# Design review: a nanobody against a PAAR motif protein

A loop tyrosine marks this site on the PAAR motif protein from Pseudomonadota, and all three CDRs of the starting nanobody touch it.

Target sequence: MHRPVIVLNDPTSHGGKVMTASSSMEIDGMPVALLHDLVSCPKHGPNKIIECDVGYQEGGRGVVVHYCKTECGAVVRATQTAVDF

Starting nanobody: QVQLVESGGGLVQAGGSLRLSCAASRRLISNANMAWFRQAPGKEREFVAKINLIYGLTTYGDSVKGRFTISRDKGKNTVYLQMDSLKPEDTAVYYCAASESGIHEKYPSSFDYWGQGTQVTVSS

Predicted complex (target, then binder):
């Protein structure tokens, strides 16, 4: 069981959302976020996602998964269901 | 070593559909990718579609986006390419490819294993 990936517009624990999803990858038509993609934050303003799955990456930036941390101390929360392979 | 076997190629009229299959000889590791490339005579091998086997993440070449769908069997070493709204320009040998690197790339050199290819011919 793997943590689900983060896509554009997924929420953060500070009430923000994922603002950029710069990968060339999709799941269910939704673009997938990578390390250093931006989130919004009502309290702290835009800031970067700073954690990822280092085991799968594009251009040196790992895929962002559920509970990855942001610079402002939030976590991103996936709306996608985990997929078993 | 992994062996890839494509099937499902053939002759079809423009506007029609085909479904290609690619079976791997063993289970690939969790961070693996499987992809389809195609090559028309006198042209370089062109990226068509890719799927990541752990997350199900997909990527499509611009010329096929919206018409082709890559998918996989859960728990199996098989991927499919559903090709709809086929055009004569889709005529090519279609190759299945796989990599186990955990790196998302779309260049042929990033793939370690290749199938023999299956011919798809779209008549006008």
């Amino acid at each position: 069981m793997h943590r689900p990936v983060i896509v554009l517009n997924d929420p953060t624990s500070h009430g923000g959302k994922v603002m950029t999803a710069s990968s060339s990858m999709e799941i269910d038509g939704m673009p997938v976020a990578l390390l250093h993609d931006l989130v919004s934050c009502p309290k702290h303003g835009p800031n970067k996602i700073i954690e990822c799955d280092v085991g799968y990456q594009e251009g040196g930036r790992g895929v962002v998964v559920h509970y990855c941390k942001t610079e402002c101390g939030a976590v991103v929360r996936a709306t996608q269901t985990a997929v078993d392979f | 070593q992994v062996q890839l076997v494509e099937s499902g190629g053939g002759l079809v009229q423009a506007g029609g559909s085909l479904r290609l299959s690619c079976a791997a000889s063993r289970r690939l590791i969790s961070n693996a990718n499987m992809a389809w490339f195609r090559q028309a005579p006198g042209k370089e091998r062109e990226f068509v579609a890719k799927i990541n086997l752990i997350y199900g993440l997909t990527t499509y070449g611009d010329s096929v986006k919206g018409r082709f769908t890559i998918s996989r069997d859960k728990g199996k070493n098989t991927v499919y390419l559903q090709m709809d709204s086929l055009k004569p320009e889709d005529t090519a040998v279609y190759y299945c490819a796989a990599s186990e690197s955990g790196i998302h790339e779309k260049y042929p050199s990033s793939f370690d294993y290749w199938g023999q290819g299956t011919q798809v011919t779209v008549s006008s």

That residue is target Tyr56. Beside it, binder CDR3 pairs with the backbone of target Gln57, while CDR2 runs along the target strand from Met25 to Ile27. Numbering is sequential along each chain and follows no antibody scheme.

The structures and outcomes here are predictions, with no measured affinities behind them. Every replacement is in the binder, and each mutant is made from and compared with the current lead, initially the starting nanobody.

## The target strand and the Tyr56 loop

Replacing threonine 58 with tyrosine in CDR2 gives a mutant that scores above the start and becomes the current lead. The backbone hydrogen bond with target Glu26 remains. The new residue also lies against target Glu26 and Ile27 and hydrogen-bonds to the backbone of target Asp28 and Gly29, so its longer reach probably explains the gain.

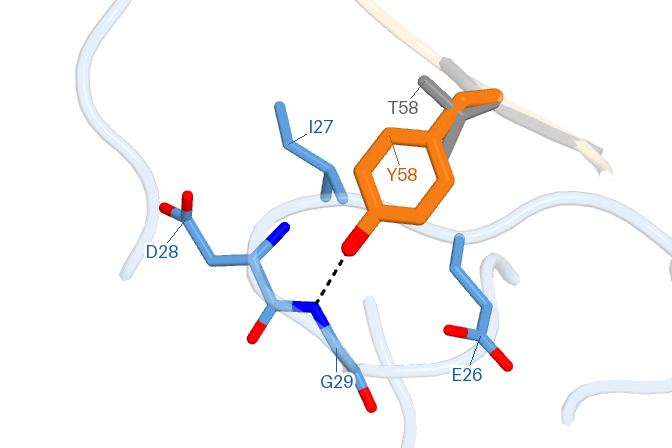
Threonine 58 to tyrosine, with the old side chain gray, the new one orange and target Glu26 through Gly29 blue. Here and below, any dashes link polar atoms that lie close in one sampled model; some don't hold up in repeat predictions, and the text doesn't count them.

Histidine 104 to asparagine, in CDR3, scores below the current lead. Asparagine keeps the bonds to target Ser24 and Gln57 and adds one to target Glu58, but no longer rests on target Tyr56. In this setting, the lost ring contact may outweigh the new bond.

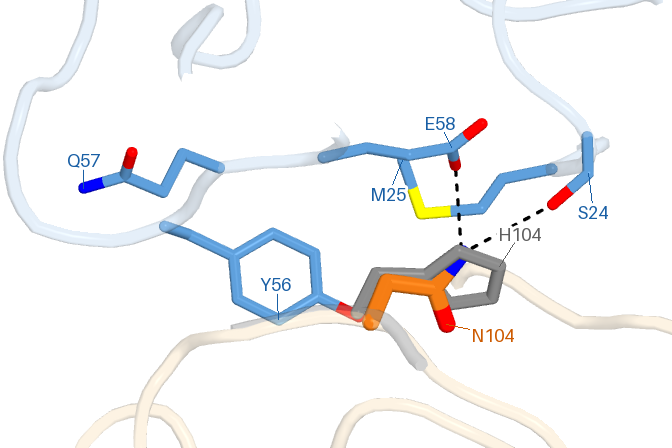
Histidine 104 to asparagine, beside target Ser24, Tyr56 and Glu58.

Leucine 53 to proline, in CDR2, is far inferior by the score. Leucine leans on target Phe85, which proline hardly reaches. Binder Leu57 also loses target Ile27, although binder Tyr58 gains contact with target Asp28, suggesting that proline's rigid backbone disturbs the wider loop.

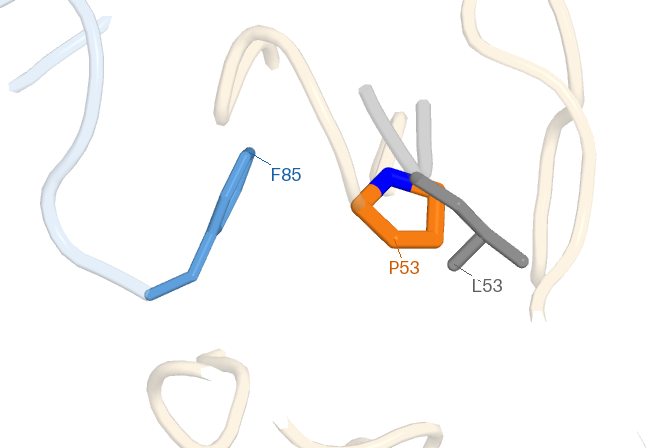
Leucine 53 to proline, beside target Phe85.

Asparagine 52 to phenylalanine in CDR2, with histidine 104 to phenylalanine, scores far below the current lead. Binder Phe52 still meets target Tyr56, but binder Phe104 loses that contact and the bond to target Ser24. CDR1 also loses its bonds to target Gly55 and Tyr56. Crowding is plausible, though neither replacement can be blamed alone.

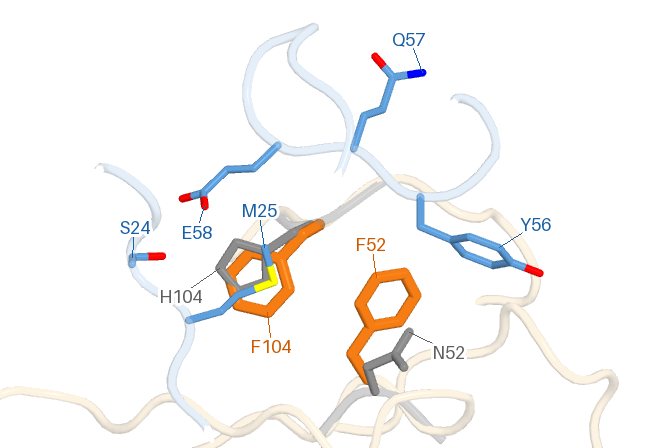
Asparagine 52 and histidine 104 to phenylalanine, around target Ser24, Met25 and Tyr56.

With histidine 104 to lysine, the mutant is far inferior by the score. Lysine only grazes target Gln57 and Glu58, giving up histidine's hydrogen bonds and packing, while binder Thr59 gains contact with target Ser24. A long, charged chain seems to fit poorly here despite the nearby glutamate.

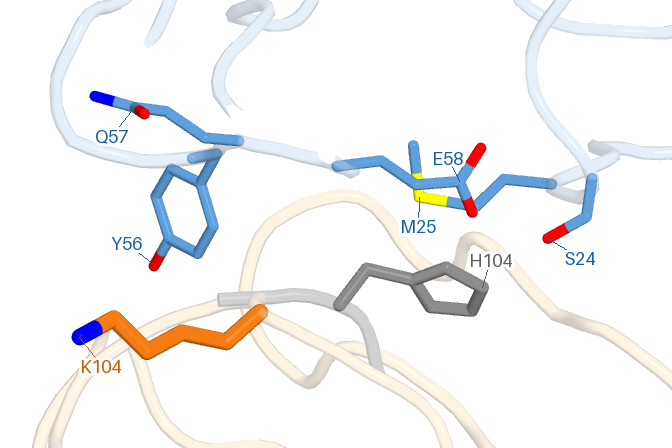
Histidine 104 to lysine, near target Ser24, Gln57 and Glu58.

In CDR1, asparagine 31 to aspartate scores below the current lead. The bond to the target Gly55 backbone disappears, along with close packing against target Gly55 and Tyr56. Aspartate lacks the amide's hydrogen-bond donor, and its negative charge may be unwelcome beside a backbone carbonyl.

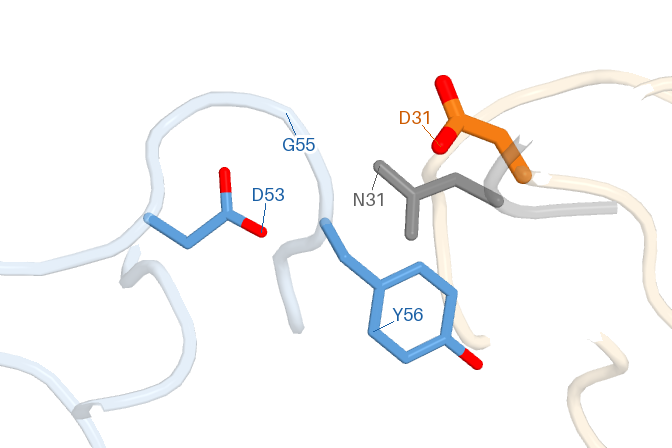
Asparagine 31 to aspartate, near target Asp53, Gly55 and Tyr56.

## The target's chain ends and hydrophobic patch

Isoleucine 54 to tyrosine, in CDR2, scores about level with the current lead and is not kept. Isoleucine touches target His2 and Phe85, whereas tyrosine retains only the histidine contact. The larger ring appears to offer no net advantage.

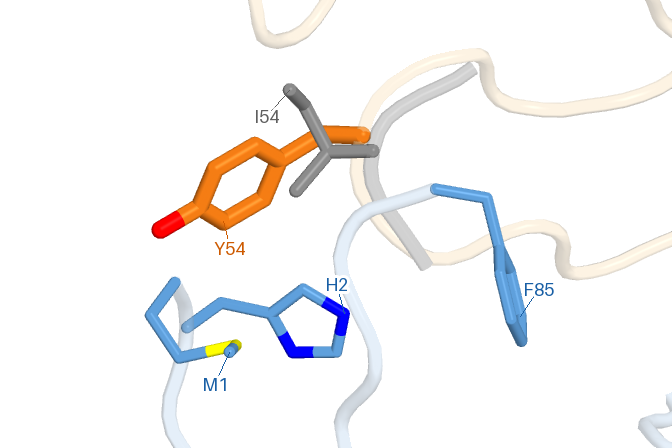
Isoleucine 54 to tyrosine, with target Met1, His2 and Phe85.

Arginine 27 to valine in CDR1, together with tyrosine 58 to proline, scores far below the current lead. No reliable pose emerges, so the new contacts are unknown. Binder Arg27 has no stable target partner to lose, whereas proline lacks the backbone NH used in strand pairing and might disrupt the link to target Glu26. Neither replacement is tested alone.

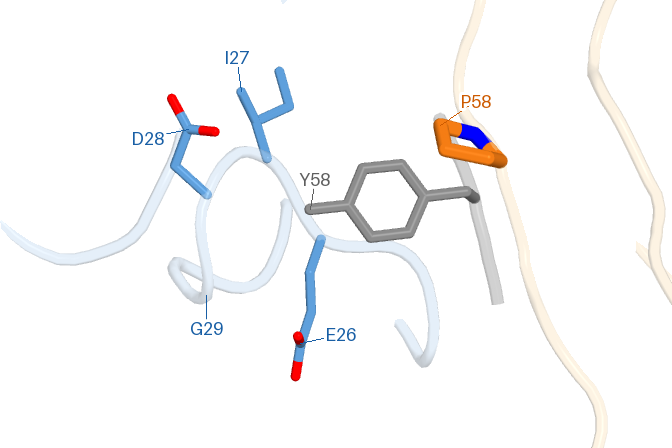
Tyrosine 58 to proline, with target Glu26 through Gly29.

Asparagine 33 to aspartate in CDR1, with leucine 57 to alanine in CDR2, is superior by the score, and both join Tyr58 in the current lead. Binder Asp33 preserves the hydrogen bond and packing with target Tyr56. Binder Ala57 keeps target Met25 and Ile27 but gives up target Val5, Val32 and Tyr56. A carboxylate may accept the tyrosine's hydrogen bond better, or alanine may ease crowding, but the contacts do not settle the cause.

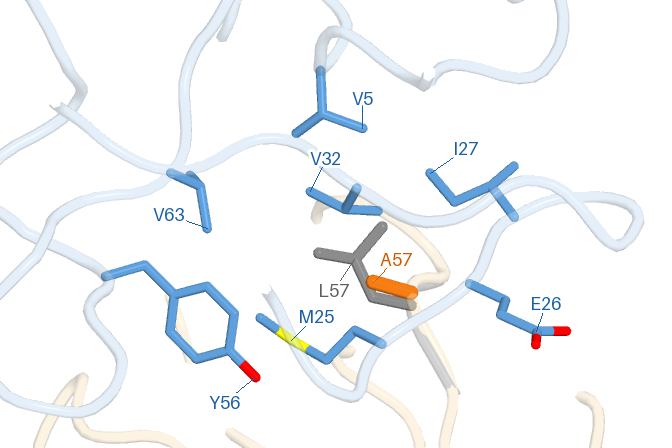
Leucine 57 to alanine, among target Val5, Met25, Ile27, Val32 and Tyr56.

## The backbone pairings and their neighbors

On this background, histidine 104 to asparagine scores about the same as the current lead and is not adopted. Asparagine again adds a bond to target Glu58, but now also keeps the packing against target Tyr56. That difference may explain why the earlier penalty disappears.

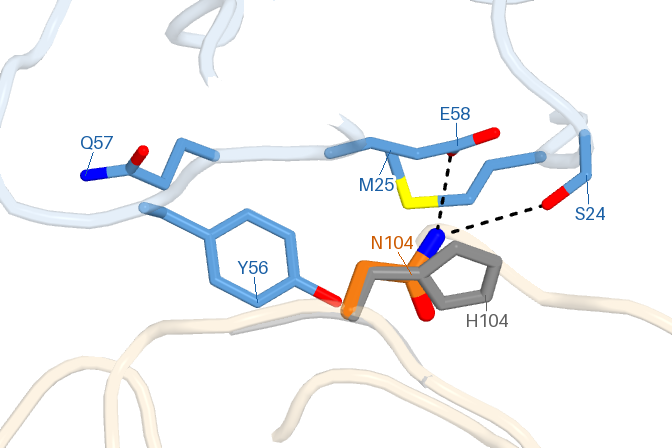
Histidine 104 to asparagine, with target Ser24, Tyr56 and Glu58.

Combining asparagine 31 to threonine with tyrosine 58 to valine leaves the score roughly unchanged, and the current lead stays. Binder Thr31 loses the bond to target Gly55, and binder Val58 holds only target Glu26. Binder Ala57 slips off target Ile27, as does framework Lys74 off target Asp84. The contacts do not explain why these losses cost so little.

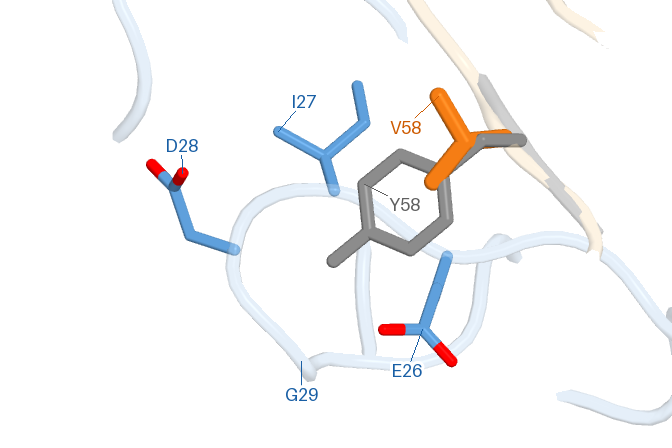
Tyrosine 58 to valine, beside target Glu26 through Gly29.

Tyrosine 58 to tryptophan is inferior by the score. Tryptophan keeps the backbone pairing and covers target Glu26 through Asp28, but makes no bonds to the backbone of target Asp28 and Gly29. The bulkier ring, lacking a hydroxyl, apparently suits this turn less well.

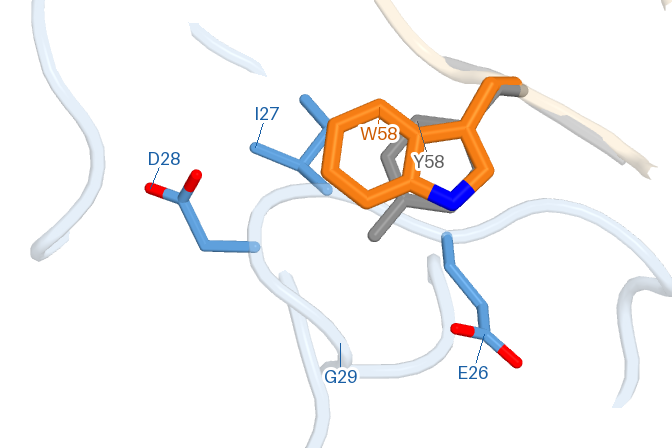
Tyrosine 58 to tryptophan, beside target Glu26 through Gly29.

Alanine 57 to leucine with tyrosine 58 to threonine, which restores both starting residues, scores below the current lead. Leucine regains its broad hydrophobic contacts, while threonine bonds only to target Glu26. Binder Tyr55 loses target Tyr56, and binder Lys74 stops packing against target Asp84. Binder Asp33 alone therefore does not reproduce the current lead's standing.

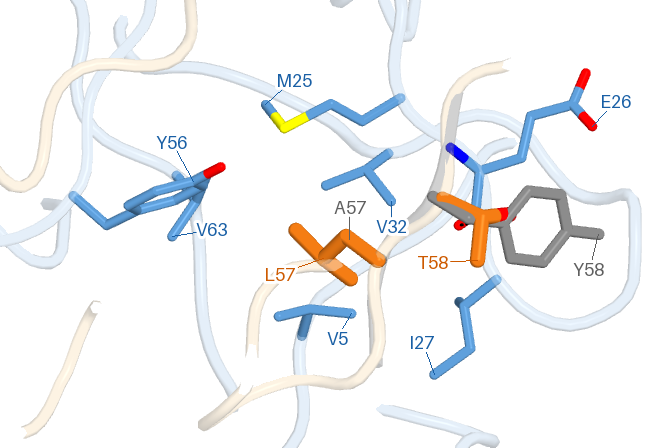
Alanine 57 to leucine and tyrosine 58 to threonine, near target Met25, Glu26, Ile27 and Tyr56.

The mutant carrying tyrosine 55 to glutamine in CDR2 and histidine 104 to tyrosine is inferior by the score. Binder Tyr55 nestles among target His2, Val5, Tyr56, Val63 and Val65 and bonds to target Asp53. Glutamine instead touches target Pro4 and Val5 and bonds to the backbone of target Arg3 and Val5. Binder Tyr104 loses the bond to target Ser24. Either replacement could be responsible, and new contacts elsewhere do not compensate.

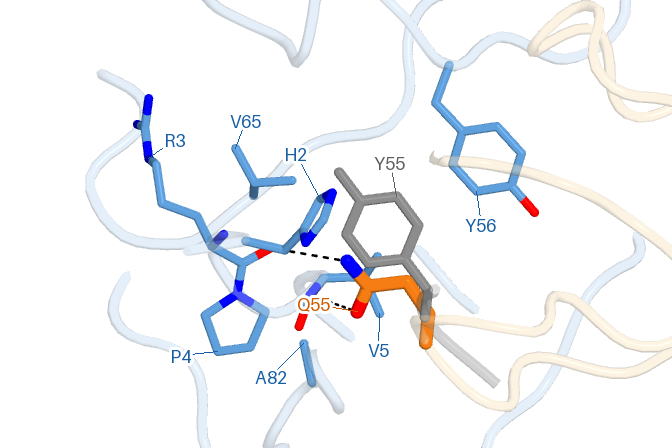
Tyrosine 55 to glutamine, among target His2, Arg3, Val5, Tyr56 and Val65.

Threonine 59 to histidine in CDR2, with glycine 102 to tyrosine in CDR3, scores far below the current lead. Their respective bonds to the backbone of target Ser24 and Gln57 survive, and both add packing. However, binder His104 loses its bond to target Ser24, and binder Lys74 its packing against target Asp84. Added bulk at either position may strain the fit.

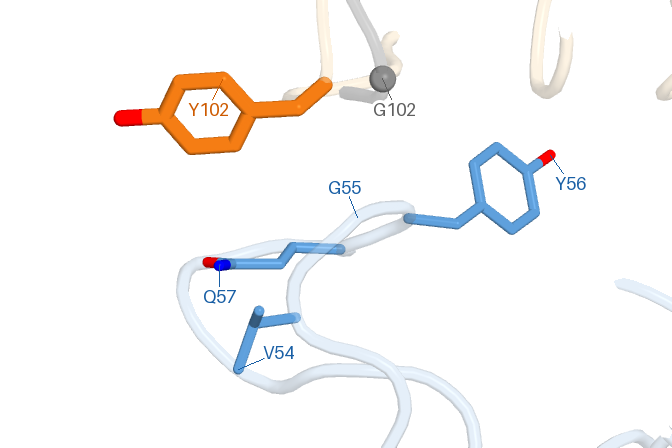
Glycine 102 to tyrosine, beside target Gly55, Tyr56 and Gln57.

Glycine 56 to glutamate plus tyrosine 58 to serine, both in CDR2, is inferior by the score. Glutamate, like glycine, only skims target Glu26 and Ile27. Serine retains just the backbone pairing, and binder Ala57 loses target Ile27. The valine mutant tolerates similar losses, so serine's lack of packing or the new charge near target Glu26 may matter.

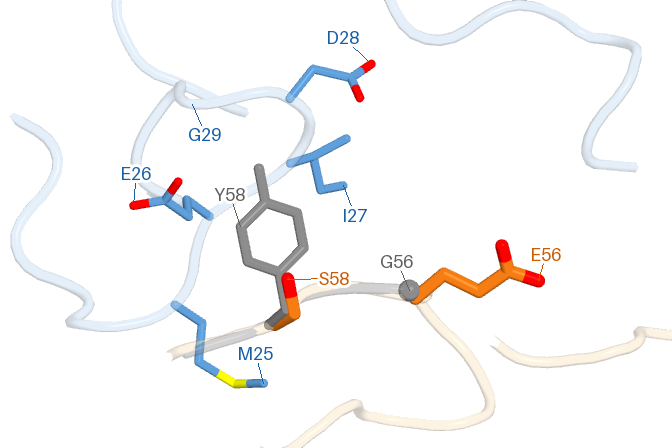
Glycine 56 to glutamate and tyrosine 58 to serine, along target Met25 through Gly29.

Asparagine 52 to arginine with histidine 104 to lysine scores far below the current lead. Both original residues rest on target Tyr56, and the mutant cannot be placed on the target with confidence. This agrees with the earlier lysine result but leaves arginine's share unknown.

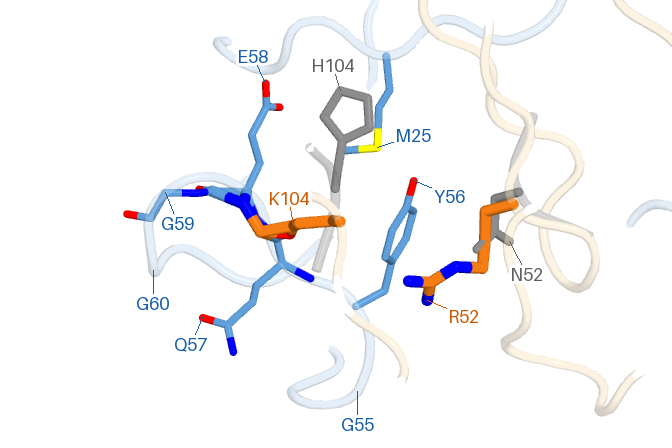
Asparagine 52 to arginine and histidine 104 to lysine, around target Met25, Tyr56 and Glu58.

Histidine 104 to glycine scores about even with the current lead and is not carried forward. Of this position's contacts, only the backbone bond with target Gln57 remains. Binder Thr59 gains a hydrogen bond and packing with target Ser24, and binder Glu105 bonds to the target Gly59 backbone, which may make up for the missing ring.

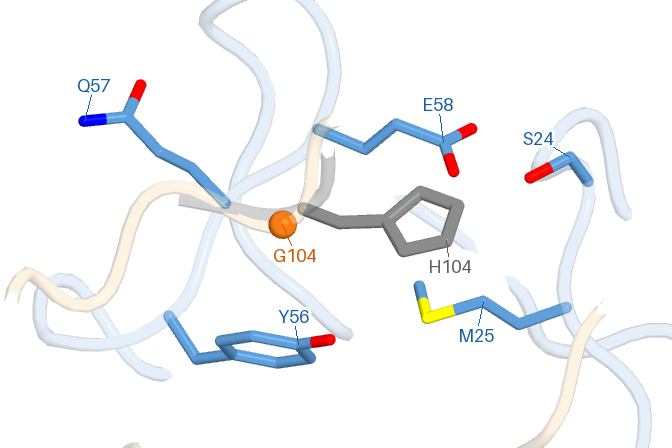
Histidine 104 to glycine, with target Ser24, Met25, Tyr56 and Gln57.

## The whole interface

The best design combines asparagine 33 to aspartate, leucine 57 to alanine and threonine 58 to tyrosine. It scores far above the start, and its interface is predicted with confidence.

Final nanobody: QVQLVESGGGLVQAGGSLRLSCAASRRLISNADMAWFRQAPGKEREFVAKINLIYGAYTYGDSVKGRFTISRDKGKNTVYLQMDSLKPEDTAVYYCAASESGIHEKYPSSFDYWGQGTQVTVSS

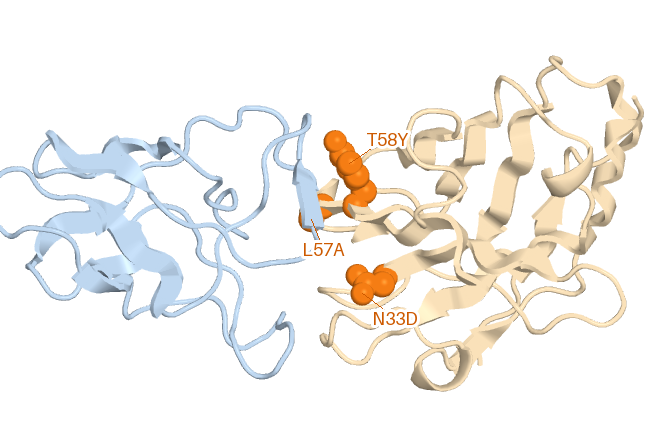
The final complex, with the target pale blue, the binder pale orange and the side chains that differ from the start as orange spheres.

The predictions favor a binder that pairs its backbone with target Glu26 through position 58, and with target Gln57 through positions 102 and 104. Tyrosine is the best-supported side chain at binder 58, covering the strand and bonding to the turn beyond, although valine is tolerated alongside Thr31.

Around target Tyr56, they favor compact polar residues at binder 31, 33 and 52, with Asp33 and the small Ala57 supported as a pair. The favored designs also keep an aromatic Tyr55 against the target's valines, Leu53 within CDR2, and small residues at binder 59 and 102. Binder 104 accepts histidine, asparagine or glycine in the final background.

The predictions argue against proline at binder 53, aspartate at 31, tryptophan at 58 and lysine at 104. On evidence from paired replacements only, they also discourage proline at 58 and bulky residues at 52, 59 and 102.